# Designing a minibinder for an HTH cro/C1-type protein

How can one small protein cover a surface that is partly oily and partly charged? Nonpolar side chains favor burial, while charged ones need water or a compensating partner. Our target, an HTH cro/C1-type domain-containing protein from Alphaproteobacteria, presents both kinds to a helical, 74-residue minibinder.

Target sequence: MGDNWYSPEAATFGDRVAAAREAASMTQVQLAKRLGVKLGTLQGWEDDTAEPRANKLQMLAGLLNVSIMWLLNGEGDGVEGPVEDNAVPVAITDIMREMREMKIQMQQGADRLARLEKKLRLTLKEIEQ

Starting binder: SSRRRRRRRRLIAIIRKLLPELRRMRAQGPPPGILAQIDRIERKLYRMLSKLEAAEAAAANGADDDEADAILRR

Folding the sequences together gives this model.
Amino acid sequence: MGDNWYSPEAATFGDRVAAAREAASMTQVQLAKRLGVKLGTLQGWEDDTAEPRANKLQMLAGLLNVSIMWLLNGEGDGVEGPVEDNAVPVAITDIMREMREMKIQMQQGADRLARLEKKLRLTLKEIEQ
Amino acid sequence: SSRRRRRRRRLIAIIRKLLPELRRMRAQGPPPGILAQIDRIERKLYRMLSKLEAAEAAAANGADDDEADAILRR
């Protein structure tokens, strides 16, 4: 199931800025320098204590390669769900990978069982001849 | 900061979505090896959830972000 981790119900504007910045592999210092703003100004945006004006919002969207609409409300071109290497501990990303691997193994077992059932039915049909 | 608090809430939400998924996997009757992995992962997730919720409670009681993060690092 695909959840919108960055919808207004799940995330703030600052969360989306931080997620996009981290997906672009930038520190706050690096992004602030490229925007031409003080570090404290960017920190305020990411902490939701201040909002960028329209010109800085446009620059953010361009530098972070996301749409303005995605920054404002999570709709449109943005980043995928939680970026494990930035905001999510490695332990959680490892767990998610292990769960995906287990699901694959369980599906393979179910597929093998289905093939065996079919083979048994065909064998039983041959006996009935 | 409010960003750190929002990050903790987001992590709590992630864990709370993973736990039902493990429950559904367990209900399918997996082999003992997979069941053991499910049990181990479930214990890790509950431990992490407990720490995150304690850090949130500390922040709600006036602890600063550094104190709340220290709880997570224990």

Nothing here is measured: structures and binding outcomes are all computed predictions. Each mutant is compared with the parent sequence, meaning the best design so far. Mutations always refer to the binder.

## 1. K17Q+M48F

Problem: Does K17Q+M48F leave binding better or worse than in the parent sequence?

Solution: Worse, by prediction. In the parent, binder K17 touches target D3 and W5, and binder M48 meets target I92. The mutant cannot be placed reliably, so the cause is unclear.

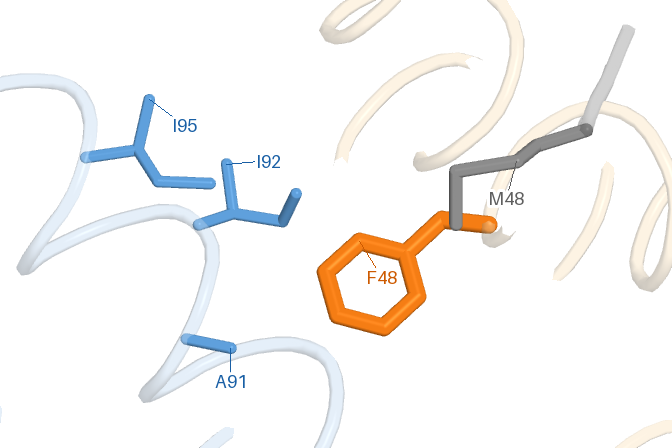
M48F near target A91, I92 and I95, with the old side chain gray, the new one orange and target residues blue. In every panel, a dashed line is a polar contact in that particular model; the discussion ignores those that don't recur across predictions.

## 2. S2T+L22Y

Problem: Is binding worse or better with S2T+L22Y?

Solution: Far worse, the model predicts. In the parent, binder S2 only grazes target D47, while binder L22 rests on target M99. Tyrosine may be too bulky there, but the mutant's placement is too uncertain to tell.

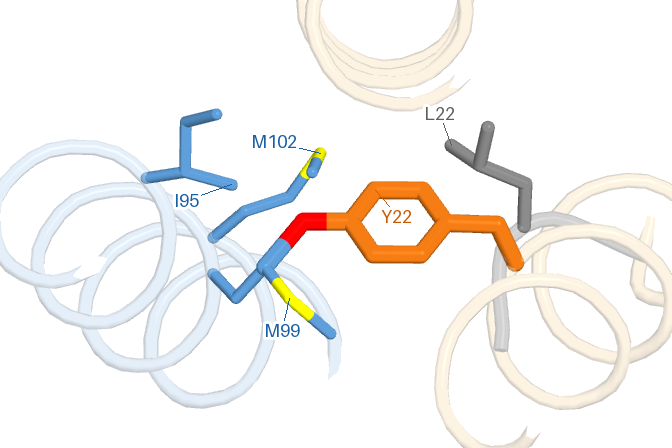
L22Y near target I95, M99 and M102.

## 3. I14L

Problem: Is the I14L mutant a stronger binder?

Solution: No, it is predicted to bind about as well. The binder shifts, and this first-helix position trades target W5 and P82 for I92, apparently an even exchange of nonpolar contacts. The parent stays.

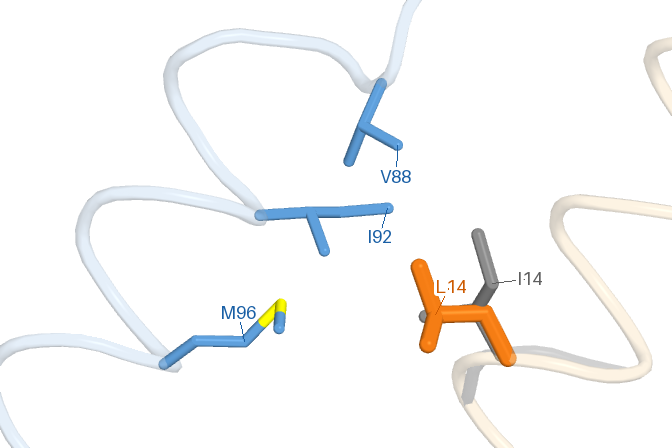
I14L near target V88, I92 and M96, with the parent overlaid on the new pose.

## 4. L11R+P20R

Problem: What does L11R+P20R do to binding?

Solution: It strengthens predicted binding. In a shifted pose, binder R11 keeps target P89 but loses V88. Binder R20 forms a salt bridge with target D15, where proline had no stable partner, and binder R16 gains one with target E22. Charge pairing and removing a proline from the first helix may both help, though neither mutation is isolated. Both carry forward.

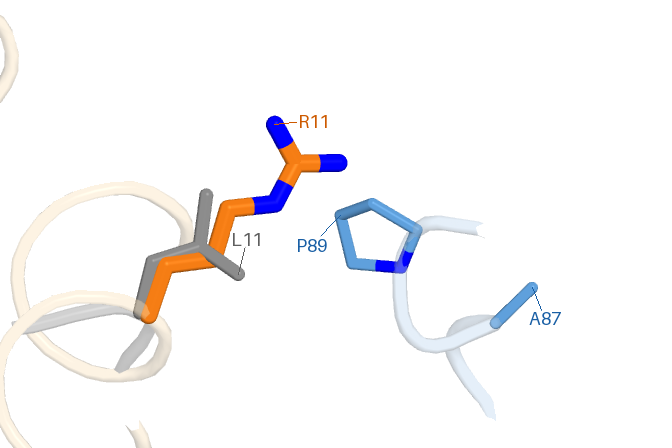
L11R near target A87 and P89, with the parent overlaid on the new pose.

## 5. R10F

Problem: Does R10F leave binding better or worse than in the parent sequence?

Solution: Better, by prediction. Binder R10 lies against target P82 and V83, whereas phenylalanine reaches target W5, P82, E84 and V88. An aromatic ring plausibly suits this largely nonpolar patch better than a charge does. R10F joins the parent sequence.

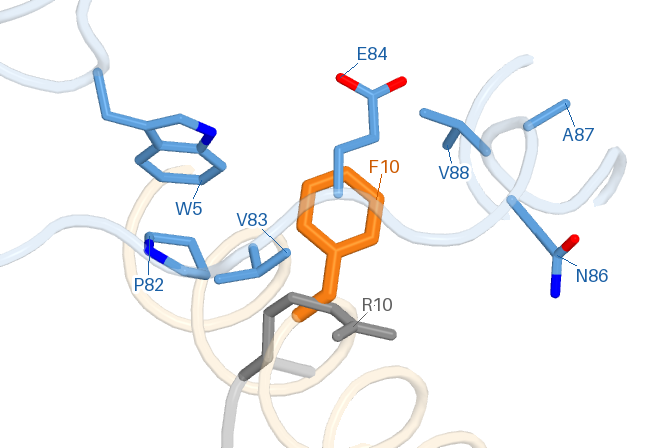
R10F near target W5, P82, V83, E84 and V88.

## 6. Q37K+M48Y

Problem: Is binding worse or better with Q37K+M48Y?

Solution: Neither; predicted binding is about unchanged. On the binder's second helix, position 37 still touches target M102, and position 48 adds target P89 to I92. Contacts elsewhere come and go, perhaps cancelling out. Neither mutation is kept.

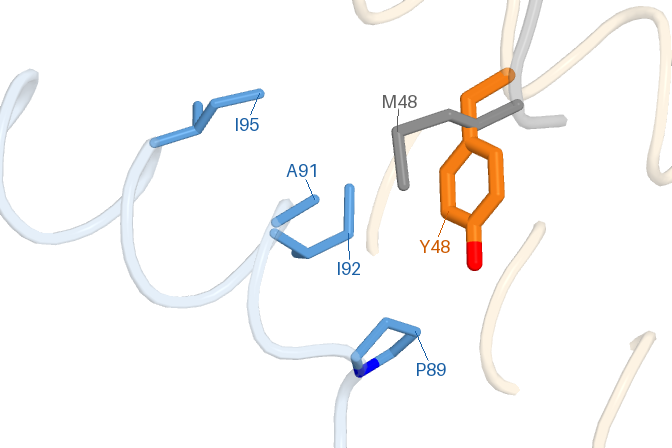
M48Y near target P89, A91, I92 and I95.

## 7. R9F+P30L

Problem: Is the R9F+P30L mutant a stronger binder?

Solution: No, it is predicted to be weaker. Binder position 9 has no lasting target contact either way. Loop position 30 keeps target M106, but binder Q28 and I34 lose it. Proline may shape the turn that positions them, although R9F could also contribute.

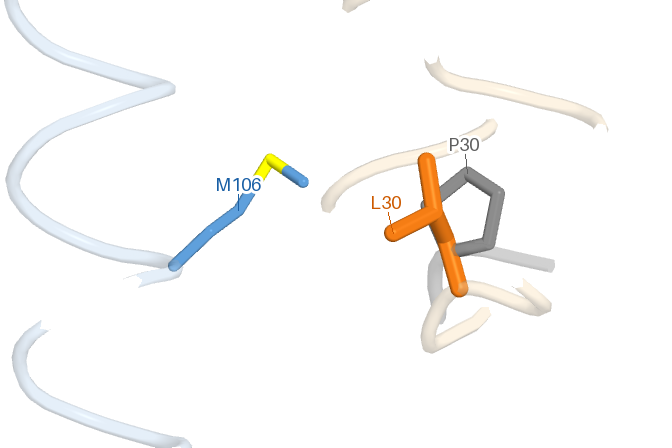
P30L beside target M106.

## 8. R11W+R16H

Problem: What does R11W+R16H do to binding?

Solution: It weakens modelled binding. The pose shifts, and tryptophan adds target W5, V88 and I92 to P89, while histidine loses the salt bridge to target E22. The extra nonpolar contact seemingly fails to repay this and other losses.

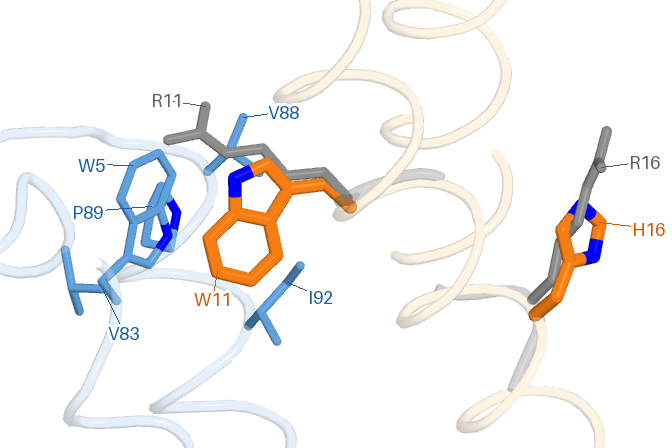
R11W+R16H with target W5, V83, V88, P89 and I92, the parent overlaid on the new pose.

## 9. R16D+L22F

Problem: Does R16D+L22F leave binding better or worse than in the parent sequence?

Solution: Worse, as computed. Aspartate puts a negative charge beside target E22, replacing a salt bridge. Phenylalanine extends from target M99 to I95 and M102. Repulsion is a likely cause, but the larger ring may also carry a cost.

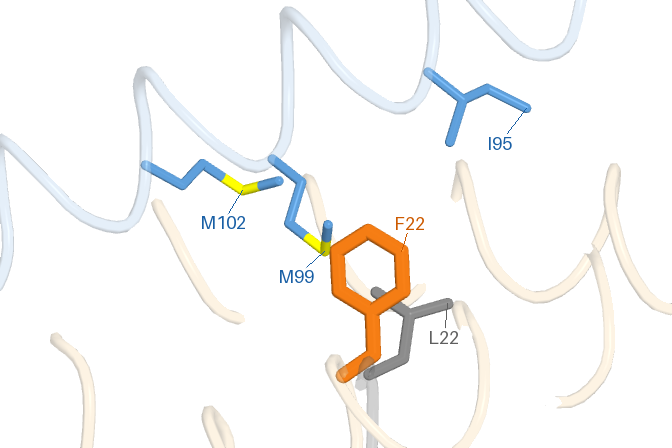
L22F near target I95, M99 and M102.

## 10. R6Q+I14L

Problem: Is binding worse or better with R6Q+I14L?

Solution: Better, the model predicts. Binder position 6 keeps target V83, while position 14 keeps target W5 and swaps V88 for I92. Binder I41 gains target I95. I14L was neutral in an earlier parent, so the benefit may come from R6Q, the changed surroundings or both. Both mutations carry forward.

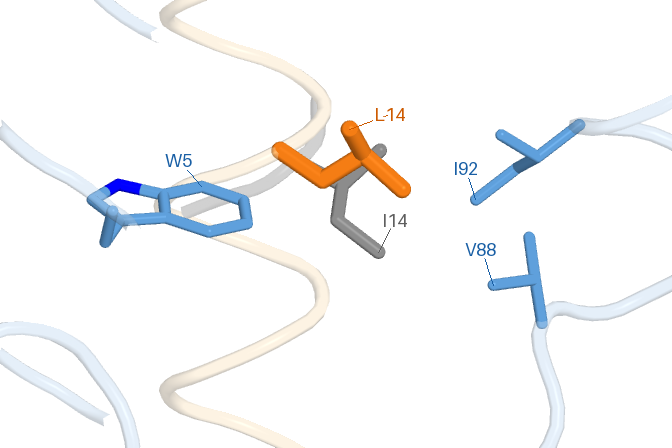
I14L near target W5, V88 and I92.

## 11. E21Y+R24S

Problem: Is the E21Y+R24S mutant a stronger binder?

Solution: No, it is predicted to be far weaker. Binder R24 forms salt bridges with target D15 and D48, and hydrogen bonds with target T12 and the E46 backbone. Serine retains none of these. Tyrosine trades a salt bridge with target K103 for contact with target M1 and M99. Either loss could matter.

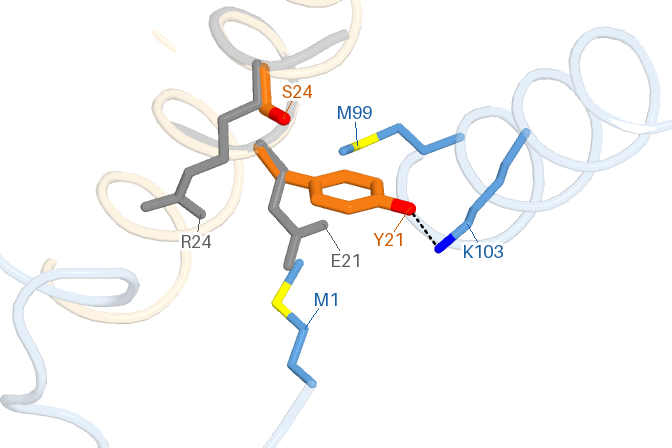
E21Y+R24S with target M1, M99 and K103, the parent overlaid on the new pose.

## 12. R24G

Problem: What does R24G do to binding?

Solution: It greatly weakens predicted binding. Glycine loses arginine's whole network with target T12, D15 and E46 through D48, and may also loosen the helix. This single mutation isolates the importance of binder R24.

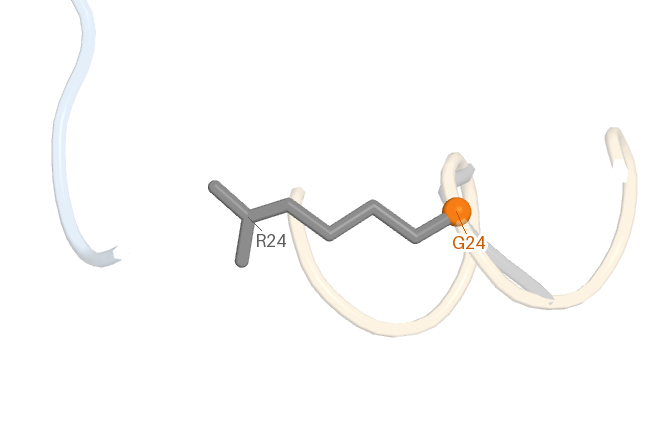
R24G, with the parent overlaid on the new pose and no target residue near enough to draw.

## 13. A13G+L45A

Problem: Does A13G+L45A leave binding better or worse than in the parent sequence?

Solution: Far worse, by prediction. In the parent, binder A13 touches target P82, and binder L45 meets target I95. Trimming both may cost packing and helix stability, but no dependable pose is available to support this.

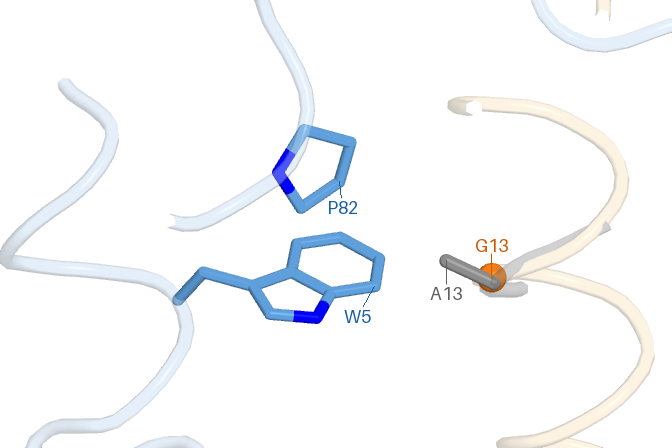
A13G near target W5 and P82, with the mutant overlaid on the parent's pose.

## 14. R20P+R24A

Problem: Is binding worse or better with R20P+R24A?

Solution: Far worse, as modelled. Both binder arginines pair with target D15, and neither replacement holds a target contact. The pose shifts, and binder F10 loses target W5 and P82. Proline may additionally distort the helix.

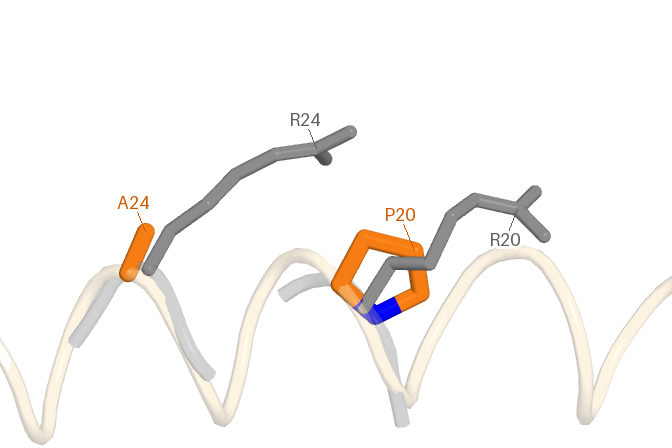
R20P+R24A, with the parent overlaid on the new pose and no target residue near enough to draw.

## 15. R20N+Q37W

Problem: Is the R20N+Q37W mutant a stronger binder?

Solution: No, it is expected to be much weaker. Asparagine merely brushes target D15, and binder K17 also loses its salt bridge there. Tryptophan keeps target M102, adding M99 and a hydrogen bond to E98. The lost charge pairs probably outweigh those gains.

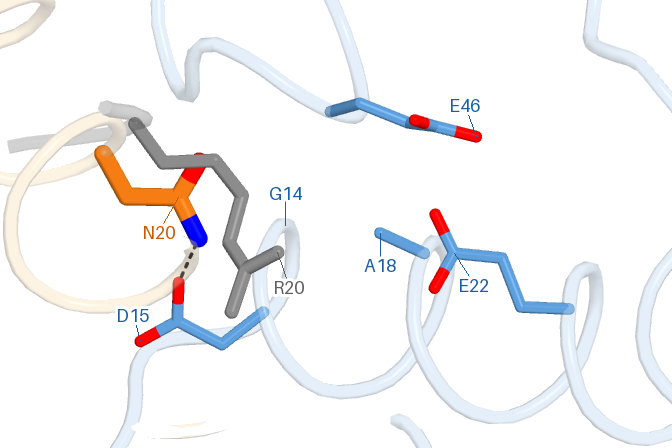
R20N near target G14, D15, A18, E22 and E46.

## 16. R24G+L45I

Problem: What does R24G+L45I do to binding?

Solution: It sharply weakens computed binding. Isoleucine preserves contact with target I95, while glycine again loses the network around target D15 and D48. Mutant 12 suggests that R24G suffices to explain the drop.

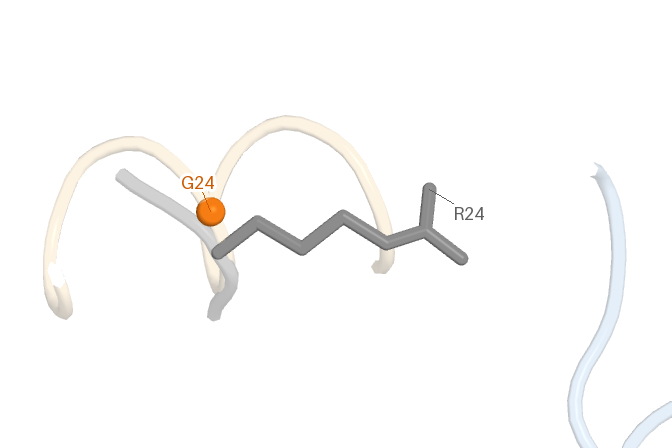
R24G, with the parent overlaid on the new pose and no target residue within drawing range.

## 17. R16E+R20Q

Problem: Does R16E+R20Q leave binding better or worse than in the parent sequence?

Solution: Far worse, the model predicts. Binder positions 16 and 20 lose their salt bridges to target E22 and D15, respectively, and the pose shifts. Acidic and neutral side chains appear to be poor substitutes for arginine opposite these carboxylates.

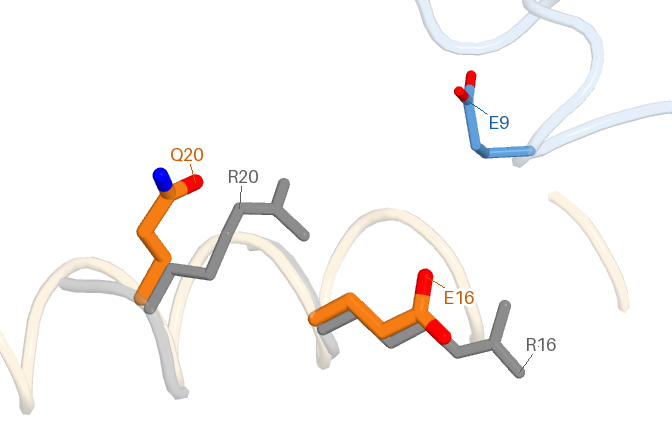
R16E+R20Q with target E9, the parent overlaid on the new pose.

## 18. E21Y

Problem: Is binding worse or better with E21Y?

Solution: Worse, by prediction. Tyrosine touches target M99 but gives up the salt bridge to target K103, suggesting that charge pairing is worth more here. The larger drop in mutant 11 implies that R24S adds its own harm.

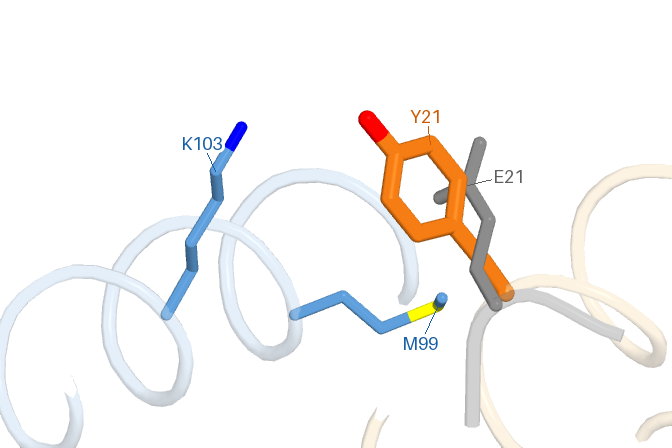
E21Y near target M99 and K103.

## What this target wants

The best design carries R6Q+R10F+L11R+I14L+P20R. It is predicted to bind far better than the start, with a confidently modelled interface.

Final binder: SSRRRQRRRFRIALIRKLLRELRRMRAQGPPPGILAQIDRIERKLYRMLSKLEAAEAAAANGADDDEADAILRR

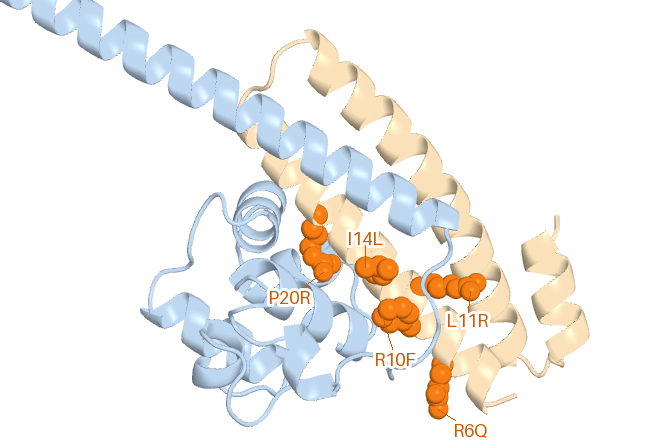
The final complex, with the target pale blue, the binder pale orange and side chains that differ from the start as orange spheres.

The predictions favor long, positive side chains along the binder's first helix. Binder R16 faces target E22, binder K17 and R20 face target D15, and binder R24 links target D15 and D48. Among these, the evidence is cleanest for R24. Binder position 21 instead favors glutamate, opposite target K103.

They also favor nonpolar cover: an aromatic ring at binder position 10 against target W5, P82 and V88, and an aliphatic side chain at position 14 beside target W5 and I92. Binder L18, L22, M25, P30, I41 and L45 line the target's methionine-rich helix from I95 to M106.

The predictions argue against removing or reversing the paired charges. Mostly from double mutants, they also caution against glycine or proline in the first helix, aromatic rings at binder position 22, and accepting extra bulk in exchange for a salt bridge.